The target is the aldehyde-activating protein from Hyphomonadaceae.

Target sequence: MAKGQCLCGALSFEVEGDPLWSAICHCESCRRATSSPFTAFVGFSRDSVRWTGDTPASYAHSEKAERLFCKKCGSQIAYMSNSRTDQIDLYTASFEDPNAFAPTKTAFREEALSFIHAIPNLPDWN

Starting minibinder: NALRILRETIRAARRIIRRPTKERQDELLDAIEELREIFGEEGLDDNEYFRRVMEMARSFKREGGFATRKEYEEAYDLLRRLRRELRNR

Predicted structure:
Amino acid sequence: MAKGQCLCGALSFEVEGDPLWSAICHCESCRRATSSPFTAFVGFSRDSVRWTGDTPASYAHSEKAERLFCKKCGSQIAYMSNSRTDQIDLYTASFEDPNAFAPTKTAFREEALSFIHAIPNLPDWN
Amino acid sequence: NALRILRETIRAARRIIRRPTKERQDELLDAIEELREIFGEEGLDDNEYFRRVMEMARSFKREGGFATRKEYEEAYDLLRRLRRELRNR
Repeated sequence: MAKGQCLCGALSFEVEGDPLWSAICHCESCRRATSSPFTAFVGFSRDSVRWTGDTPASYAHSEKAERLFCKKCGSQIAYMSNSRTDQIDLYTASFEDPNAFAPTKTAFREEALSFIHAIPNLPDWN
Repeated sequence: NALRILRETIRAARRIIRRPTKERQDELLDAIEELREIFGEEGLDDNEYFRRVMEMARSFKREGGFATRKEYEEAYDLLRRLRRELRNR
């Protein structure tokens, strides 16, 4: 069993079982939704997830897909689509231990911001 | 109508290729599911290009809907070949 939450803690969740997949996503819509240069998702069966606090608020990009977030602090938590009704895509960074879900694949690699490749070699701020 | 859904599916594939987003991948998967249903109802599902596209869609779903650009381009090409064969009937 793994746990996760939004920034303020009002929205939280528990998951049971193994993830279906784990990936980095470089697509523009995920960047805009999070204001981040890239994102990471862990895919779970919807039946594996239980909300253990406030229920998430929803933004419906279309009739068929929605992005779930905390209405109090704005943290993006999940993506759900009617094209994959058995799955929920949880942002890896929302987990209590995100390192337990290291990505094994990269999605939309050609959409990656060019500076992503420089990150390992950037000097420390100090 | 089989030709209409096929044209819509081709459009969805082209949209992903031109500007891939998580939403557009799910739109393509949804269009392919409708294509499967309509082609099955009309007896058009015994076709090599159709079967290849359905196999690709099942694989994409197992991977969270994700695919490479090359895979989306292959699906697009297969859908266009399927359209050509449908028009020749």

All structures and binding effects described here come from computation, and none has been measured.

The first variant, R19K+D26E+K61T+E63D, is predicted to weaken binding to the target. Binder residues 19 and 26 keep their salt bridges to the target's Glu28 and Arg84, and Thr61 keeps a backbone hydrogen bond to the target's Gln87. The clearest loss is at binder position 63, where the shorter aspartate gives up the salt bridge to the target's Lys105, which may account for part of the decline.

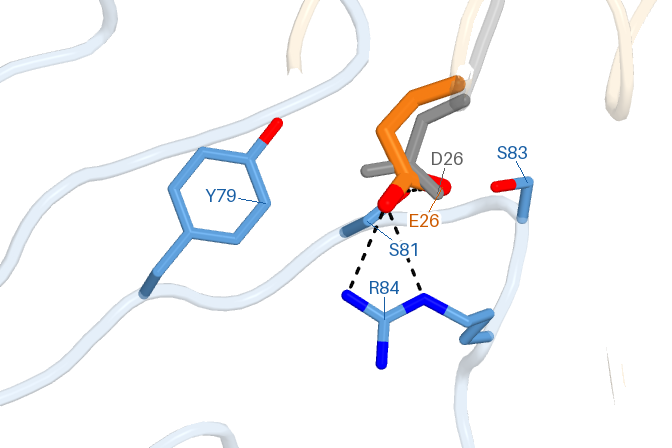
D26E beside target Tyr79, Ser81, Ser83 and Arg84, with the old side chain gray, the new one orange and target residues blue. In every panel, a dashed line is a polar contact in that particular model; the text follows the consensus of the predictions, so the two can differ.

With R19K+K22D+D26H+F66Y in place, the binder is expected to bind far worse, and it has no reliable placement on the target. In the starting design, its Lys22 pairs with the target's Asp89 and its Asp26 with the target's Arg84. Reversing one charge and removing the other plausibly undoes both pairs.

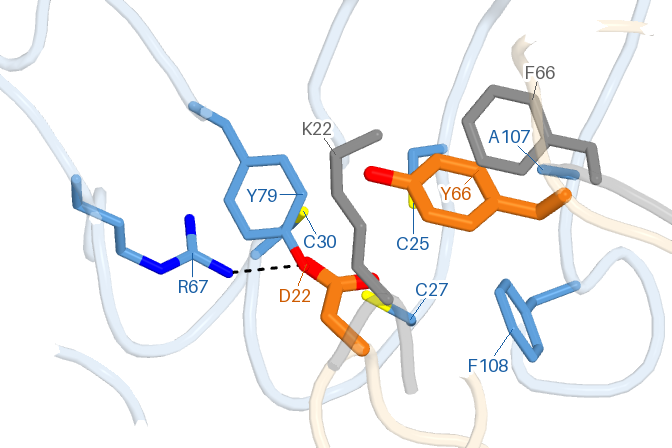
K22D and F66Y, with target Cys30, Arg67, Tyr79, Ala107 and Phe108.

With P20V+D26F+L29F, predicted binding weakens sharply, and the bound arrangement is again uncertain. The binder's Asp26 normally hydrogen bonds to the target's Tyr79 and Ser83, and a phenyl ring can replace neither those bonds nor the salt bridge. Losing the binder's Pro20, which rests against target Phe108 and Glu111, could also contribute.

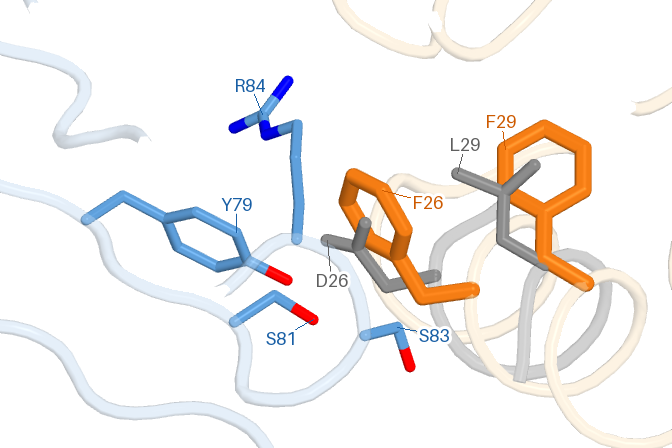
D26F and L29F, with target Tyr79, Ser81, Ser83 and Arg84.

Judged against the starting design, K22I+D26T+E63W gives diminished predicted binding. Ile22 lies against the target's Cys27, Cys30 and Tyr79, Thr26 hydrogen bonds to its Tyr79 and Ser81, and Trp63 leans on its Lys105. All three binder positions stay in contact, but each loses a salt bridge, suggesting that neutral contacts are an incomplete replacement for charge pairing here.

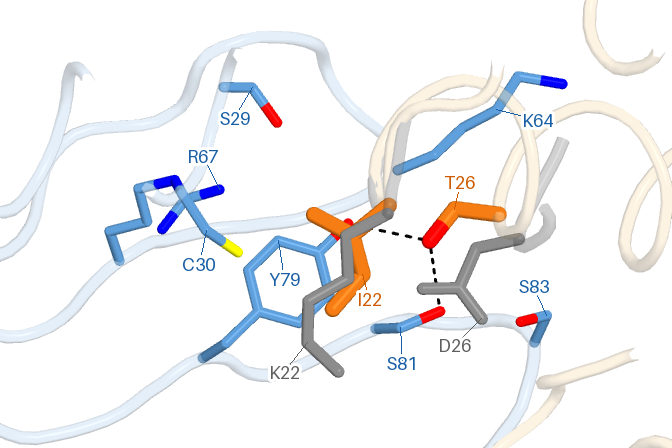
K22I and D26T, with target Cys30, Lys64, Tyr79 and Ser81.

P20A+Q25R+F66K+A75L greatly weakens modelled binding, leaving no dependable complex to inspect. Before substitution, the binder's Pro20, Gln25 and Phe66 all touch the target's Phe108, and Phe66 also covers target Trp21, Ala23 and Ala107. A charged lysine is probably a poor match for that nonpolar patch.

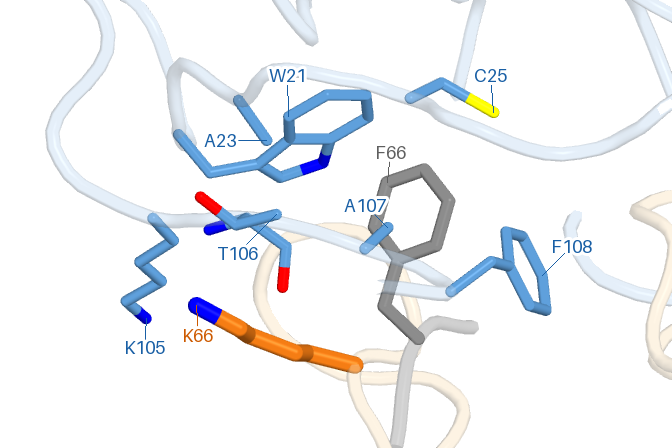
F66K, with target Trp21, Ala23, Ala107 and Phe108.

Carrying T21S+K22W+G64T, the binder is predicted to bind much worse, and its position on the target is unresolved. Tryptophan puts a bulky neutral ring where the binder's Lys22 reached the target's Asp89. The binder's Gly64 sits in a loop and makes a backbone hydrogen bond to target Arg84, a geometry that branched threonine might disturb.

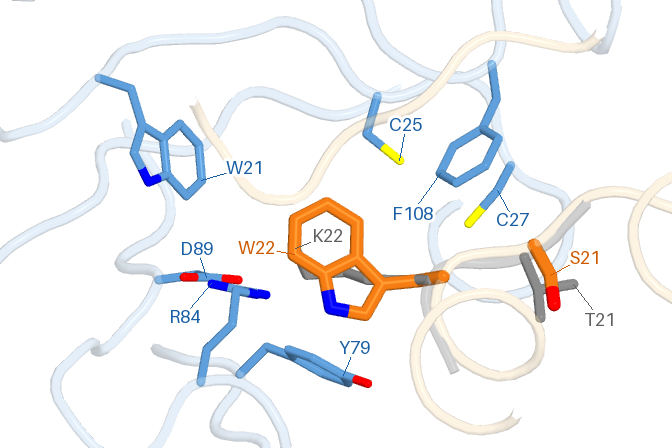
K22W and T21S, with target Cys27, Tyr79, Arg84 and Asp89.

With T21S+K22Y+D26H+R69H, computed binding weakens. The binder's Tyr22 preserves much of the lysine's packing and hydrogen bonds to target Asp89, while its His26 hydrogen bonds to target Ser83 and Arg84. Two salt bridges thus become hydrogen bonds, and a third, from binder Arg69 to target Glu111, disappears. The rings evidently can fit, so lost charge seems a likelier problem than size.

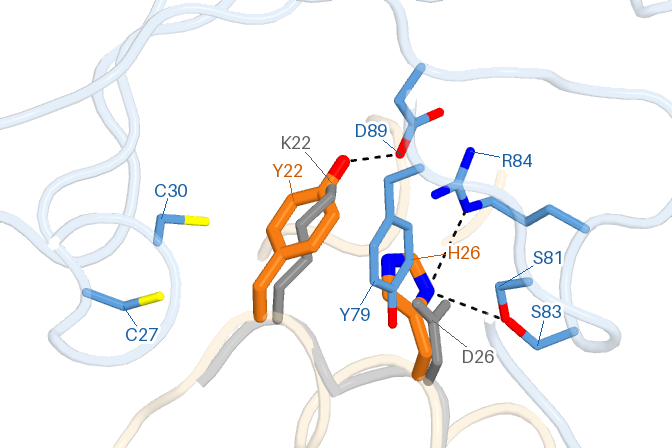
K22Y and D26H, with target Tyr79, Ser83, Arg84 and Asp89.

Compared with the starting design, R24N+D30F+K61I+Y72F confers improved predicted binding. On the binder's second helix, Phe30 trades the aspartate's salt bridge to target Lys64 for packing against that lysine and target Asn82. On the third helix, Ile61 keeps the backbone bond to target Gln87 and adds contact with target Arg84. Lysine and arginine have long aliphatic stems that can accept nonpolar neighbors, which may explain the gain. The binder's Asn24 and Phe72 make no persistent target contact here, though their contribution cannot be excluded. All four substitutions are carried forward as the working design.

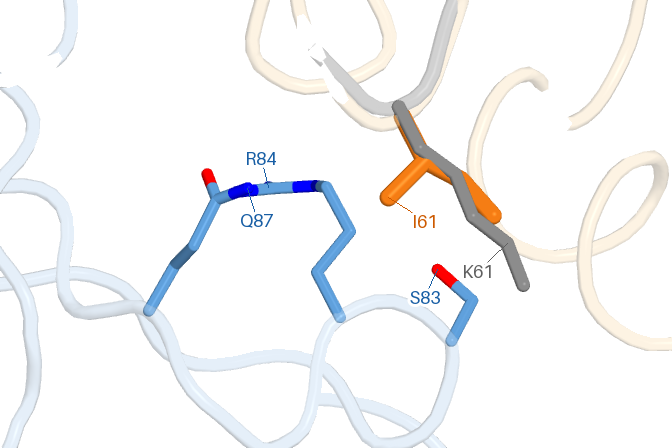
K61I, with target Ser83, Arg84 and Gln87.

K22P+F30D+I61K+E71K is predicted to weaken binding severely, and no trustworthy arrangement emerges. The variant reverses two of the substitutions just adopted and removes the binder's Lys22. Proline cannot reach the target's Asp89 as lysine does, and it may also alter the beginning of the binder's second helix.

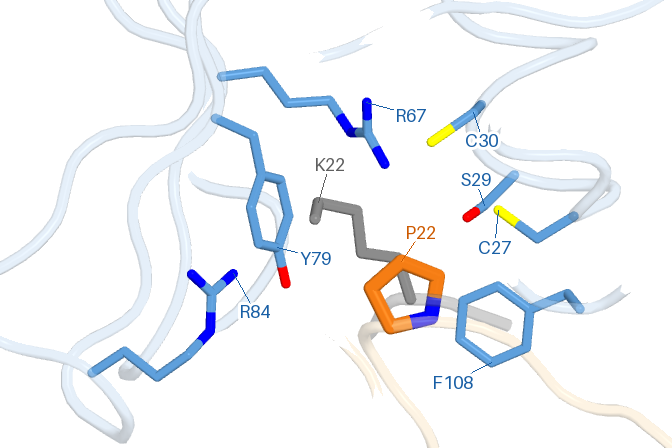
K22P, with target Cys27, Cys30, Tyr79 and Arg84.

With K22P+F30D+E41G+F66K in place, expected binding is far poorer than in the working design, again without a settled position. The binder gives up the Lys22 salt bridge along with the rings of Phe30 and Phe66, so several parts of the interface probably suffer together. Glycine at binder position 41 could also loosen the second helix.

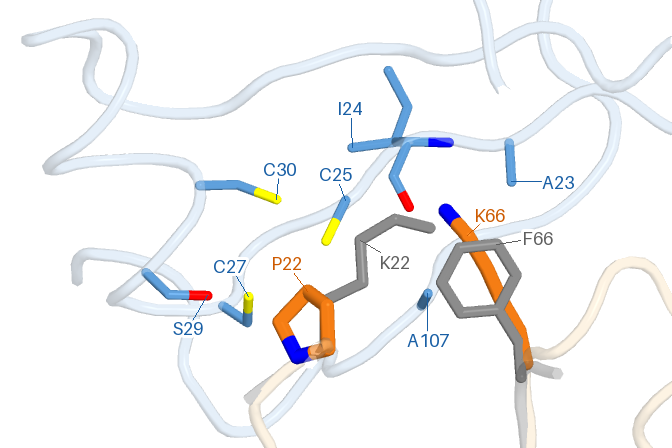
K22P and F66K laid onto the working design's pose, with target Ala23, Cys27, Cys30 and Ala107.

With R19K+E23D+E33N, predicted binding holds about steady. The binder's shorter Asp23 keeps the salt bridge to target Arg67 but loses the glutamate's hydrogen bond to target Ser29 and its contact with target Tyr79. Meanwhile, binder Lys19 pairs with target Glu28, which the arginine only grazed in the working design, and binder Asn33 brushes target Ser83. Small gains and losses may cancel, and the substitutions are not kept.

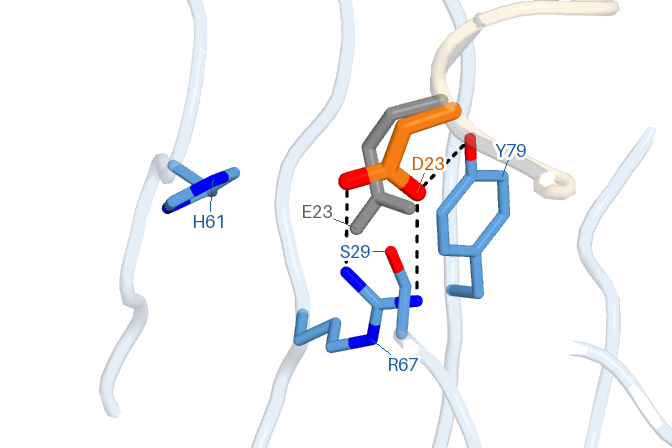
E23D, with target Ser29, His61, Arg67 and Tyr79.

Judged against the working design, E23D+Q25M+K70E gives stronger modelled binding. The binder's Asp23 again holds target Arg67, and its Thr21 gains contact with target Cys27, as it also does in the preceding variant. Met25 has less contact with target Phe108 than the glutamine had, and Glu70, on the binder's fourth helix, has no stable target partner. These contacts do not explain the improvement, and E23D has already appeared in a variant without a net gain. All three substitutions join the working design.

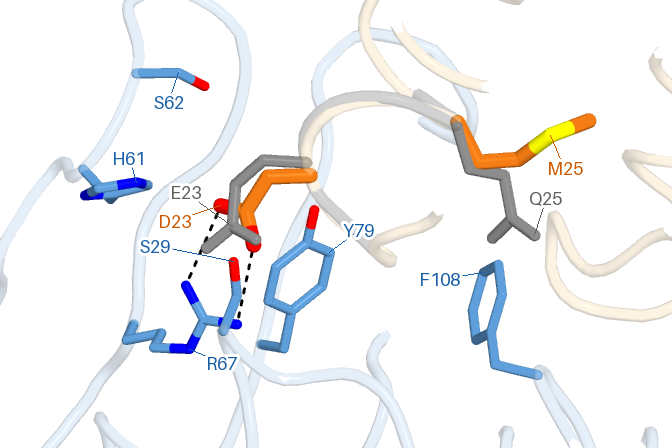
E23D and Q25M, with target Ser29, Arg67, Tyr79 and Phe108.

R19K+E55S+E85D leaves predicted binding essentially unchanged. Lysine in the binder's loop makes the same salt bridge to target Glu28 as arginine, while binder positions 55 and 85 have no lasting target contact before or after. Either positive side chain seems adequate at position 19, and the working design stays as it is.

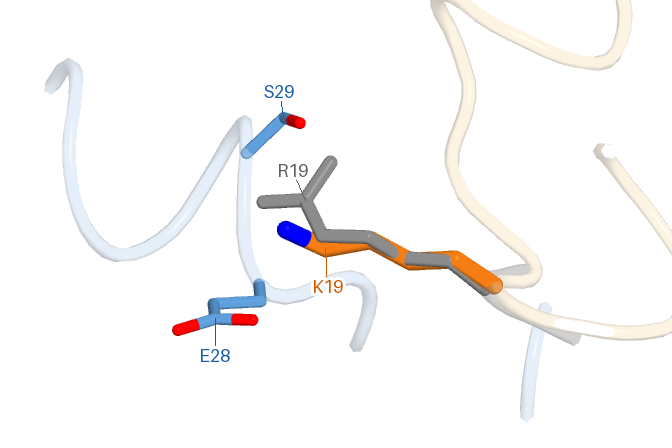
R19K, with target Glu28 and Ser29.

With E63V+F66G+R69Y in place, the binder is expected to bind far worse. Its Val63 and Tyr69 still touch the target's Lys105 and Glu110, respectively, but the salt bridges to both are gone. Its Gly66 only skims target Ala107, leaving the patch around target Trp21, Ala23 and Phe108 without the phenyl ring. The binder's Lys22 and Asp26 are untouched, so they apparently cannot make up for losses on this side of the interface.

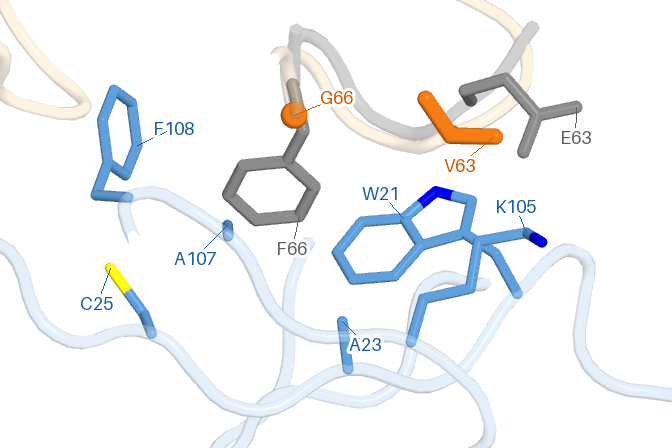
F66G and E63V, with target Trp21, Ala23, Lys105, Ala107 and Phe108.

With T21V+K22M+D23L, computed binding falls steeply, and the binder cannot be placed with confidence. Three consecutive polar binder residues become nonpolar, removing the partners of the target's Asp89 and Arg67. Methionine resembles the stem of lysine but lacks its charged tip, so docking as before might shield target charges from water without compensating them.

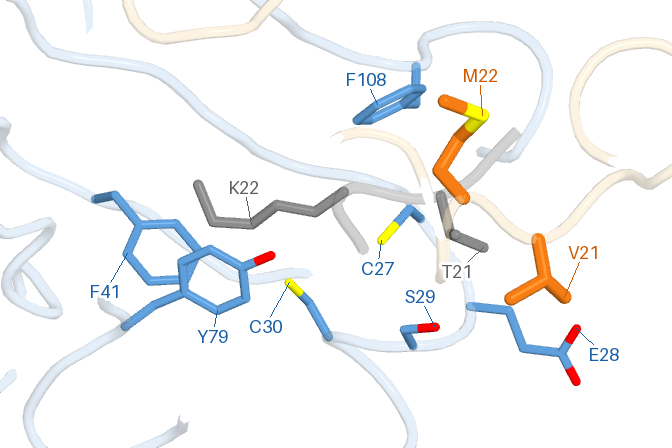
K22M and T21V laid onto the working design's pose, with target Cys27, Ser29, Cys30, Phe41 and Tyr79.

Relative to the working design, K22Q+D23E+D26E confers greatly diminished predicted binding. The binder's two new glutamates retain the salt bridges to target Arg67 and Arg84, although Glu26 loses the hydrogen bond to target Tyr79. Binder Gln22 now hydrogen bonds to target Arg67, giving up the lysine's contacts with target Cys30, Phe41 and Asp89. The binder's Thr21 also loses its packing, and its Phe30 leaves target Asn82. Even these conservative-looking substitutions appear to change how the second helix is seated.

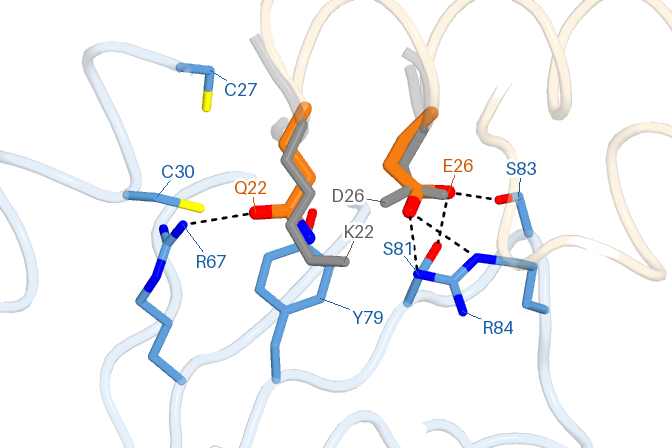
K22Q and D26E, with target Cys30, Arg67, Tyr79, Ser81 and Arg84.

The best design overall is the starting binder with E23D+R24N+Q25M+D30F+K61I+K70E+Y72F. It is predicted to bind far better than the start, and its interface is modelled with confidence.

Final sequence: NALRILRETIRAARRIIRRPTKDNMDELLFAIEELREIFGEEGLDDNEYFRRVMEMARSFIREGGFATREEFEEAYDLLRRLRRELRNR

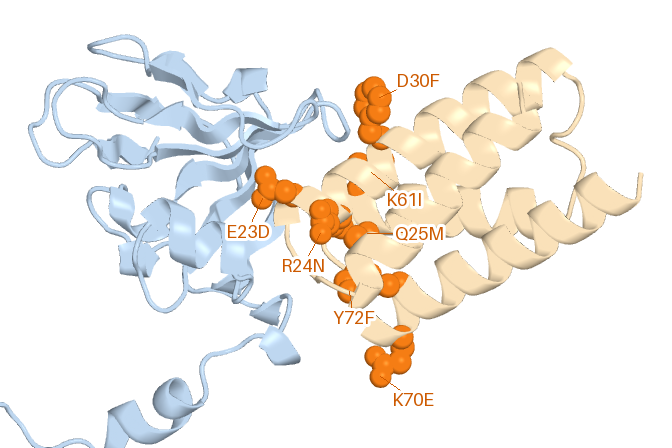
The whole final complex, with the target pale blue, the binder pale orange and side chains that differ from the start as orange spheres.

The predictions favor a binder built around Lys22, Asp26 and Phe66. Position 22 suits a long, positive side chain that lies along the target's Cys30, Phe41 and Tyr79 and pairs with its Asp89. Position 26 suits a short acid that hydrogen bonds to the target's Tyr79, Ser81 and Ser83 while pairing with its Arg84. Position 66 suits a nonpolar ring over the target's Trp21, Ala23, Ala107 and Phe108. Every variant that replaces one of these three fares worse, although none is replaced alone, so their individual importance is inferred.

Around them, the predictions favor complementary charges: positive residues at binder positions 19 and 69 facing target Glu28 and Glu110, and acids at binder positions 23 and 63 facing target Arg67 and Lys105. Arginine or lysine seems acceptable at 19, and either acid at 23. Nonpolar side chains at binder positions 30 and 61, against target Lys64 and Arg84, accompany a predicted gain, so at least one peripheral salt bridge can be traded for packing. The changes to avoid are removing the charge at 22, lengthening or neutralizing the acid at 26, shortening or neutralizing the one at 63, and giving up the phenyl ring at 66.